Designing a minibinder against a Thermotogae cofactor biosynthesis protein

The surface this binder covers runs from a helix bearing acidic and hydrophobic side chains, across a short strand and its adjoining loop, to a hydrophobic patch bordered by glycine-containing loops. It belongs to a dinitrogenase iron-molybdenum cofactor biosynthesis domain-containing protein from Thermotogae. All structures and binding effects here are computed predictions, not experimental findings.

Target sequence: MMKIAFGTKDGVHLNDEHFGHSELYVVYEYDGENFKKVEEIKNPYAETHMHAKVEEILEFLGHCKVWVGLSMGKGSMIKLDKLGYKPIIVESETVEDAMEELRFILAGEVEE

Starting binder sequence: NEESSITLEELERELRAIMREALAQGNPVNIFKVYKKYKRKVGNDPEKRAKLRELMIEYYAPRYAQIKAAAEASEDADEDV

The predicted pose of the binder on its target:
């Protein structure tokens, strides 16, 4: 079972800008078939210009292996991948649609 | 009838054409919005819903690999996640 963090504006809509600048992260557990919401995490750095580096976001999202958003810095995506995390860019604008989009994205990559 | 407004043959032909174009050009085609359109067209028909799912999985497998490869080729300076 994997934990997936969605970068959102308000718990429903994915953040329009980089994942690290999200207001609220919504965490779901995914078992390959079903999503279960387990957590919401307010970004402690949401109102600053500076604290959206991988290391800083890991302070509160380190338990979530998969990070999902509309946009992420490419260098940060490489760093996350090297650290064993899965950064995913989706085309969906809401958490609900993103979850369904992830069913297709993760179907080819579920289980090692 | 209101159960389904597309045949299985039309579904596969139309989606494969859209997906082929999107993959070949890398255009900003929002394939998930296309999926939602066709989800409405197939309705509750189990066979057509299964075909739609199959086509979507087939599309996303190479797309994710392309995105990951492009990110790995990037050497942008300091950047936020």
């Amino acid at each position: 079972m994997m934990k997936i963090a969605f970068g959102t504006k308000d718990g429903v809509h994915l953040n329009d800008e980089h994942f690290g600048h999200s207001e609220l992260y919504v965490v779901y557990e995914y078992d390959g078939e079903n999503f279960k919401k387990v957590e919401e995490i307010k970004n402690p750095y949401a109102e600053t210009h500076m604290h959206a580096k991988v290391e800083e976001i890991l302070e509160f999202l380190g338990h979530c292996k998969v990070w999902v958003g509309l946009s992420m810095g490419k260098g940060s995506m490489i760093k996350l991948d090297k650290l064993g995390y899965k950064p995913i860019i989706v085309e969906s604008e809401t958490v609900e649609d993103a979850m369904e989009e992830l069913r297709f994205i993760l179907a080819g990559e579920v289980e090692e | 009838n209101e159960e389904s407004s597309i045949t299985l043959e039309e579904l596969e032909r139309e989606l494969r054409a859209i997906m082929r174009e999107a993959l070949a050009q890398g255009n900003p085609v929002n394939i998930f919005k296309v999926y939602k359109k066709y989800k409405r067209k197939v309705g509750n028909d189990p066979e057509k819903r299964a075909k739609l799912r199959e086509l979507m999985i087939e599309y996303y497998a190479p797309r994710y690999a392309q995105i990951k490869a492009a990110a790995e080729a990037s050497e942008d300076a300091d950047e936020d996640v």

The 81-residue binder meets the target mainly through its second and third helices and its C-terminal tail. Each candidate makes changes to the baseline, the best binder so far, and is compared with it.

What happens with M to L at position 56 and V to R at position 81? M56 rests on target F104, and V81 nestles among target F19, V54, I57 and W67. The candidate underperforms badly in silico, and the baseline stands. No reliable binding arrangement emerges. A charged arginine probably suits that hydrophobic patch poorly, though the leucine may contribute.

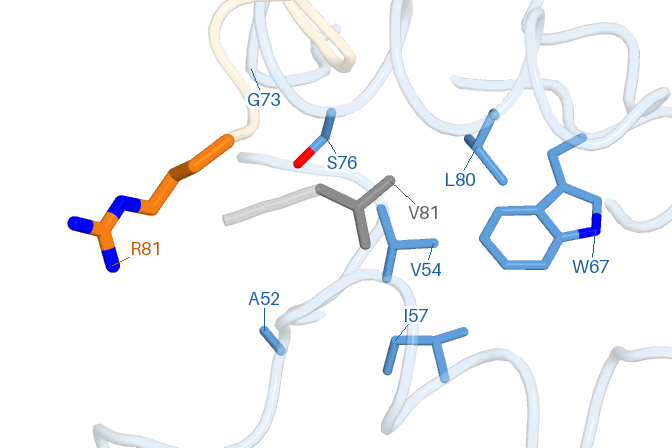
V to R at position 81, overlaid on the baseline pose, with the old side chain gray, the new one orange and target residues, including V54, I57 and W67, blue. Only one of the repeated predictions is pictured each time, with dashes for its possible hydrogen bonds; the description keeps to bonds found in a majority of the models.

How about V to N at position 29, I to A at 31 and Y to W at 59? V29 grazes target E91, I31 hydrogen bonds to it through the backbone, and Y59 has no lasting contact. This is a predicted gain, and all three changes carry forward. N29 now lies against target E91, A31 keeps the backbone bond and binder N30 adds one, while binder A71 reaches target I78. W59 stays out of contact. The start of the second helix may settle better around target E91.

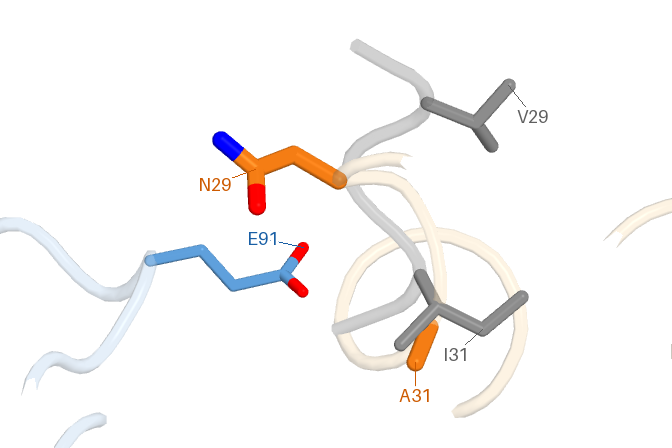
I to A at position 31 and V to N at 29, beside target E91.

What follows from A to E at position 31, F to I at 32 and A to S at 70? A31 and F32 make backbone bonds to target E91, and F32 also lies against target D97, E100, E101 and F104. A70 has no regular partner. Predicted binding is far weaker, so the changes are dropped. The binder cannot be placed with confidence; charge repulsion and loss of the ring are both plausible causes.

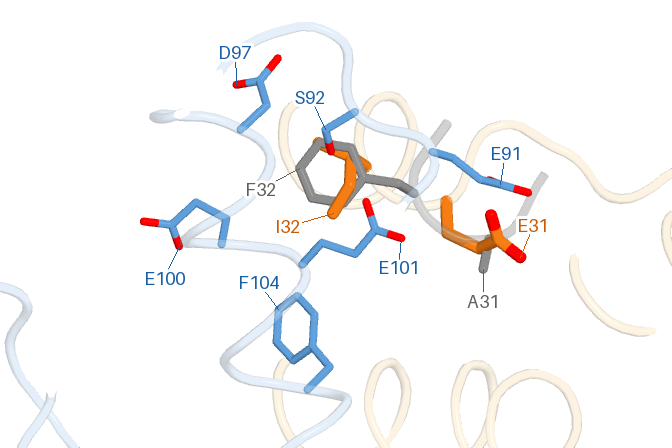
F to I at position 32 and A to E at 31, near target E91, D97 and F104.

Does it matter if N goes to W at position 30 and M to Q at 56? The N30 backbone bonds to target E91, and M56 touches target F104. The candidate is far inferior by the score and is set aside. Its pose is uncertain. Tryptophan might disturb the binder's loop, or polar glutamine might be a poor partner for the target's ring.

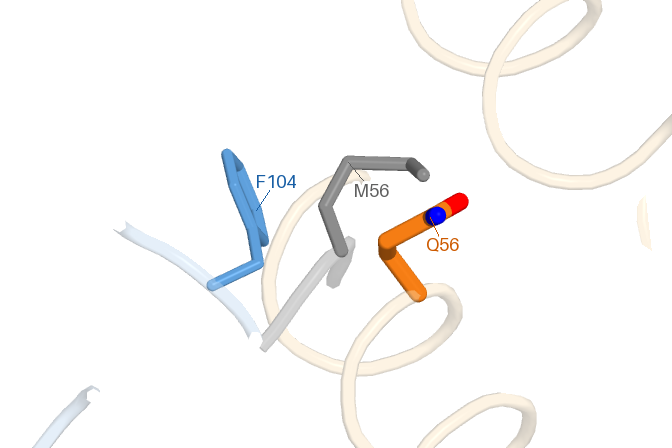
M to Q at position 56, beside target F104.

What would you expect from I to S at position 57 and E to L at 75? Binder I57 presses on target F104 and A107, while E75 makes no steady contact. The result is a large predicted loss, leaving the baseline in place. S57 only brushes those residues, L75 finds no partner, and the tail loses contacts with target K53 and I57. Serine likely offers too little nonpolar surface here.

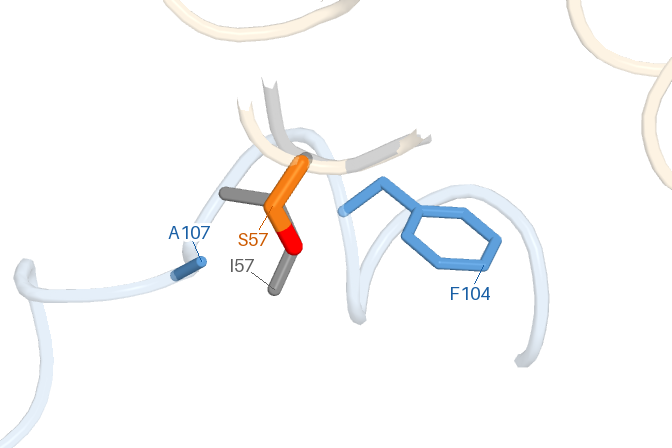
I to S at position 57, with target F104 and A107.

How does the binder fare with M to F at position 56, D to N at 78 and E to Q at 79? M56 meets target F104, D78 bonds to target H18 and G75, and E79 contacts target K53 and S76. It underperforms in silico, and nothing is kept. F56 still meets target F104 and the backbone bonds at 78 and 79 survive, but the bond to target H18 goes, as does the salt bridge from binder D80 to target K53. A less acidic tail may be part of the cost.

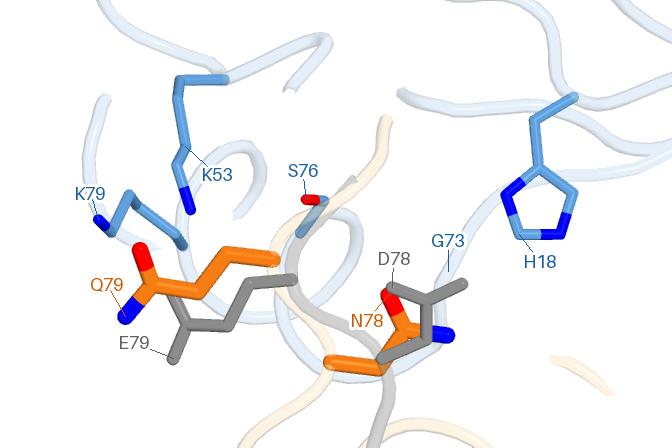
D to N at position 78 and E to Q at 79, near target H18, K53 and S76.

What about Y to E at position 60 with A to Q at 77? Y60 hydrogen bonds to target E101 and leans on target F104 and I105; A77 skims target G75. The pair is predicted to weaken binding greatly and is discarded. No dependable pose is found. Glutamate presumably gives up the ring's packing while bringing negative charge toward target E101.

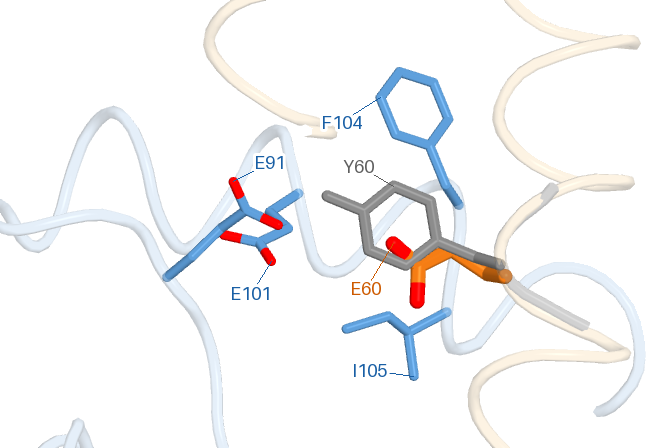
Y to E at position 60, overlaid on the baseline pose near target E101, F104 and I105.

And P to E at position 46 with Y to E at 64? P46 has no stable contact, and Y64 lightly touches target D81, K86 and P87. This candidate outperforms the baseline in silico and replaces it. E64 settles against target I105, binder R63 gains a bond to the backbone of target I89, and binder S74 regains target K74. E46 has no partner. The third helix may sit better without the tyrosine, though neither change is tested alone.

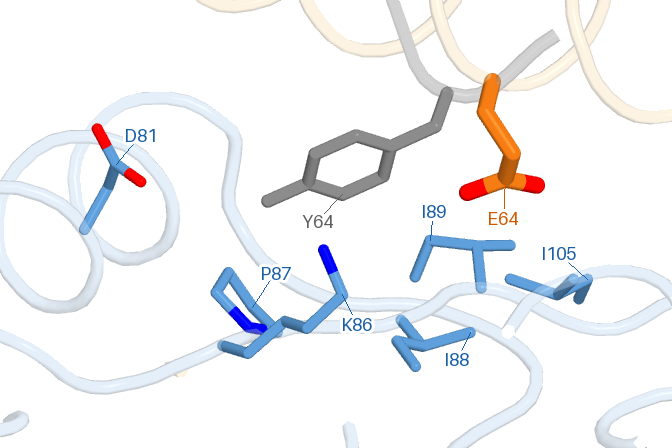
Y to E at position 64, among target K86, I89 and I105.

Where do F to K at position 32 and V to Y at 81 lead? F32 lies between target E91 and the acidic helix, and V81 occupies the patch around target W67. They bring a large predicted loss and are left behind. With no trustworthy pose, we can only infer that lysine replaces the ring poorly, that tyrosine is too bulky, or both.

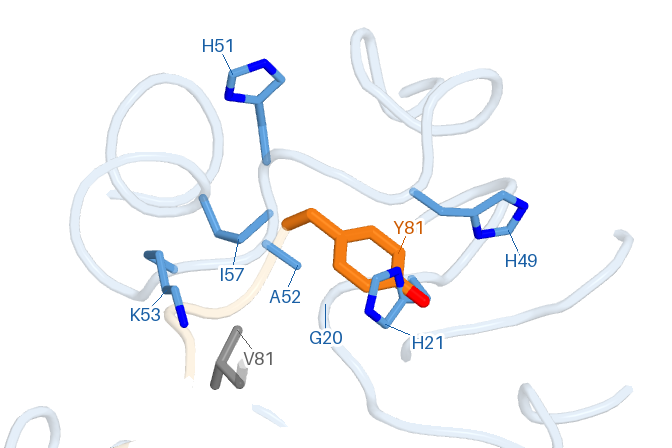
V to Y at position 81, overlaid on the baseline pose near target H21, A52 and I57.

What is the effect of N to R at position 30 and D to L at 80? N30 makes a backbone bond to target E91, while D80 hydrogen bonds to target H21 and pairs with target K53. Predicted binding is about the same, so the baseline stays. R30 keeps its backbone bond. L80 loses both polar partners but still touches target A52 and bonds through its backbone to target G73 and S76. Backbone contacts may matter most at these positions.

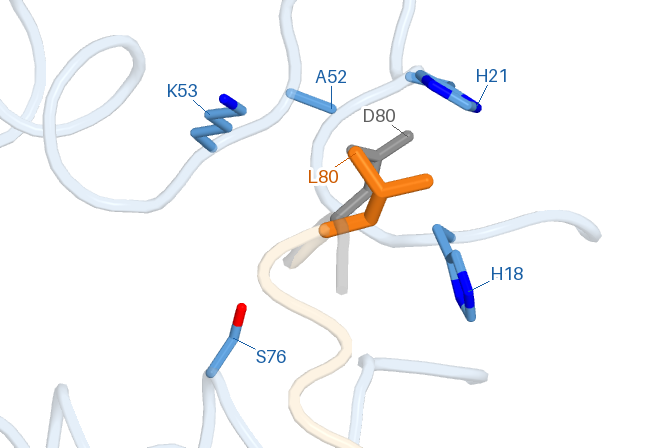
D to L at position 80, with target H21, A52 and K53.

How would you judge N to R at position 29, R to I at 49 and E to D at 79? In this baseline N29 only grazes target E91, R49 has no steady partner, and E79 contacts target G73 and S76. The candidate is about level by the score and is not adopted. R29 bonds to the backbone of target V90, and D79 to that of target K74, G75 and S76. These added contacts leave the flat result unexplained.

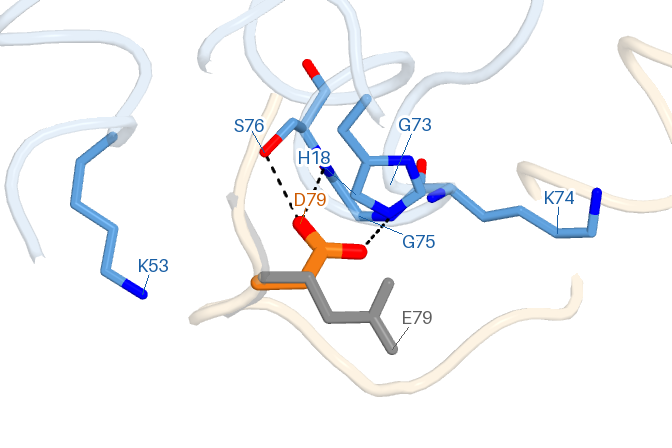
E to D at position 79, beside target K74, G75 and S76.

What comes of F to Q at position 32 and K to N at 68? F32 spans target E91, D97, E100, E101 and F104, whereas K68 hardly reaches target D81. The candidate is predicted to bind far more weakly and is dropped. Q32 bonds to the backbone of target D97 and touches target E101, but loses the rest, and N68 has no partner. Binder Y35 and R63 also let go of target E100 and I89, respectively, suggesting that the ring helps position other contacts.

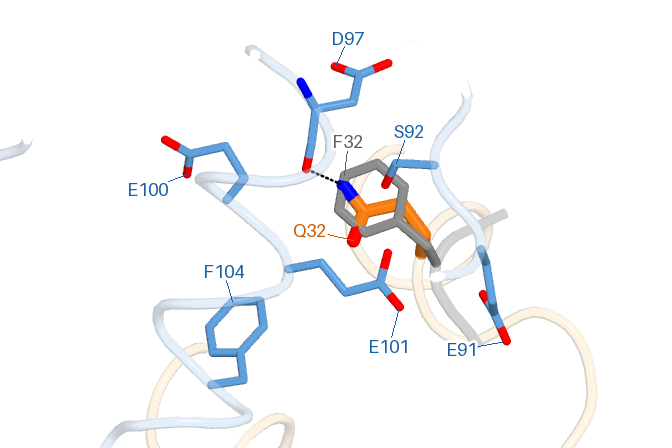
F to Q at position 32, near target D97, E100 and E101.

What if A goes to K at position 31 and F to W at 32? Both old residues bond to target E91 through the backbone, and the ring reaches across to target F104. The result is inferior by the score, and the baseline holds. K31 forms a salt bridge with target E91, but W32 touches target S92 and leaves F104, and binder K36, R63 and E64 lose contacts. The larger ring may shift the fit.

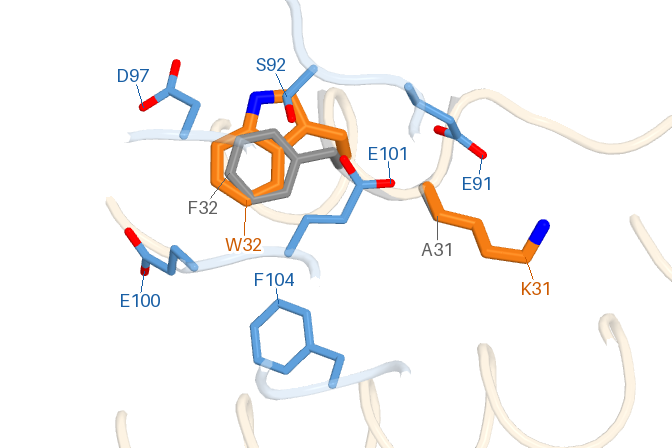
F to W at position 32 and A to K at 31, with target E91, S92 and F104.

How do R to I at position 63 and A to E at 71 compare? R63 bonds to the backbone of target I89 and forms salt bridges with target E91 and E101; A71 sits against target K74 and I78. The candidate underperforms by a wide margin in silico and is rejected. I63 has no lasting contact, and E71 merely skims target M77 and I78. Losing the arginine's polar network probably hurts, and glutamate may fit poorly where alanine sits.

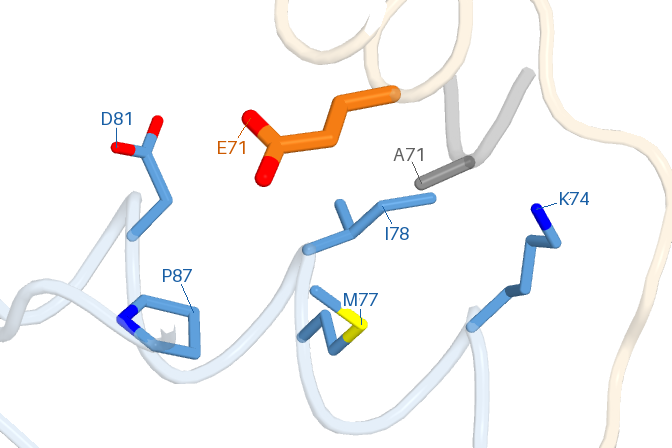
A to E at position 71, near target K74, M77 and I78.

What do P to M at position 28 and E to D at 79 do? P28 brushes target E91, and E79 touches target G73 and makes a backbone bond to target S76. They are predicted to strengthen binding, and both join the baseline. M28 remains a marginal contact. D79 again bonds to the backbone of target K74, G75 and S76, and binder D78 gains a salt bridge with target K53. Short aspartate suits the exposed amides at the start of a helix, but it gives no net gain in the earlier combination, so its companion changes probably matter.

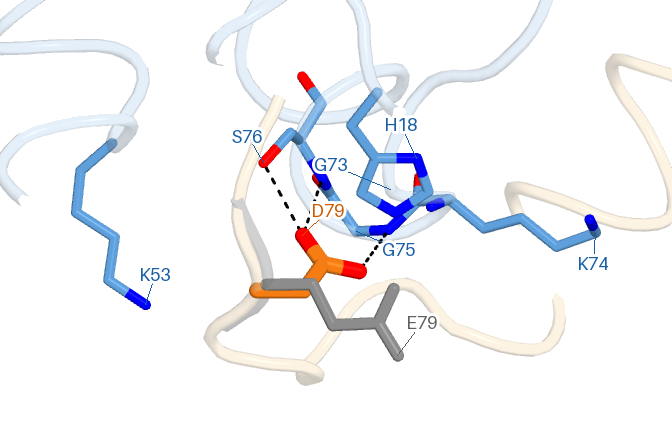
E to D at position 79, with target K53 and G73 through S76.

What should we expect of R to A at position 63 and A to L at 70? R63 engages target I89 and E91, and A70 scarcely touches target K74. The predicted loss is large, and neither change is kept. A63 loses contact, L70 only grazes target I78, and binder E64, I67 and A71 lose packing. A second setback on removing R63 suggests that it anchors this helix.

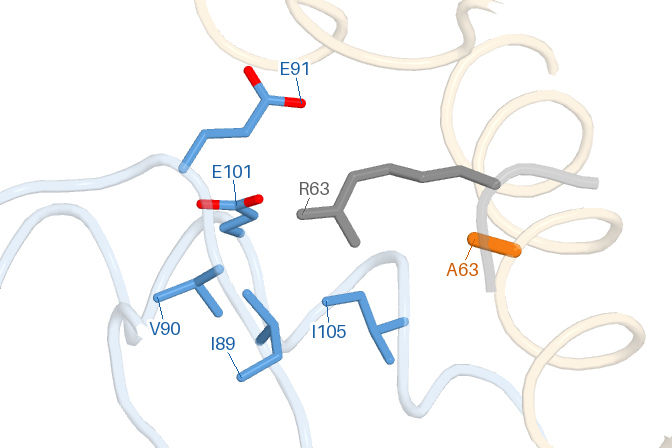
R to A at position 63, near target I89, E91 and E101.

How does a candidate with F to L at position 32, M to Q at 56 and E to D at 64 perform? F32 contacts target E91, D97, E100 and E101, M56 meets target F104, and E64 touches target I105. It is far inferior by the score, and the baseline remains. No convincing pose results. Leucine may not reproduce the flat ring, though the other changes could also cost packing.

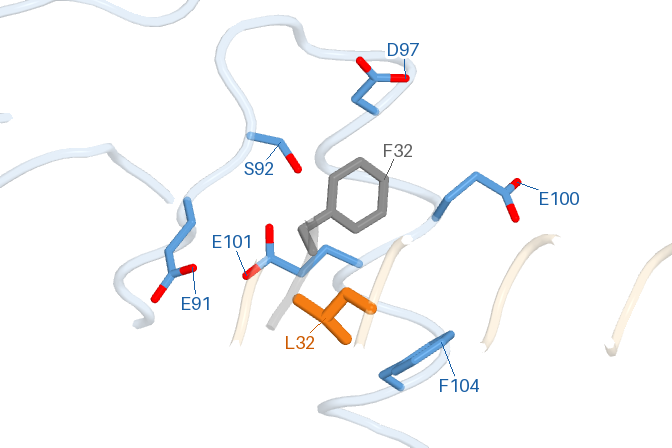
F to L at position 32, among target E91, D97, E100 and E101.

The best design overall carries P to M at position 28, V to N at 29, I to A at 31, P to E at 46, Y to W at 59, Y to E at 64 and E to D at 79. It is predicted to bind far more tightly than the starting design.

Final binder sequence: NEESSITLEELERELRAIMREALAQGNMNNAFKVYKKYKRKVGNDEEKRAKLRELMIEWYAPREAQIKAAAEASEDADDDV

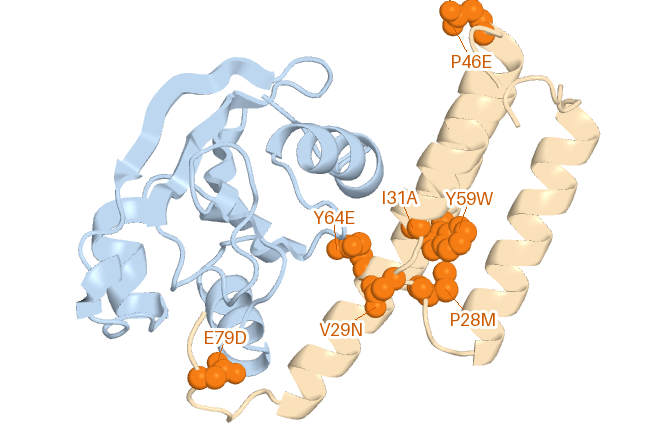
The final complex, with the target pale blue, the binder pale orange and side chains that differ from the start as orange spheres.

What, then, does this target want? Since the changes come in groups, each lesson is an inference. The predictions favor phenylalanine at binder position 32, where every candidate with a replacement loses ground, and backbone hydrogen bonds from that region to target E91. They favor nonpolar packing around target F104 from binder M56, I57 and Y60, with the tyrosine also bonding to target E101, and arginine at 63 to link target I89 and E91. Glutamate at 64 and a small residue at 71 fit this arrangement.

In the tail, the predictions favor acidic residues at 78 and 79, with aspartate at 79 facing the backbone of target K74 through S76, and a compact hydrophobic valine at 81. Position 80 appears more tolerant. They argue against bulky or charged side chains at 81, polar replacements facing target F104, and giving up binder F32 or R63.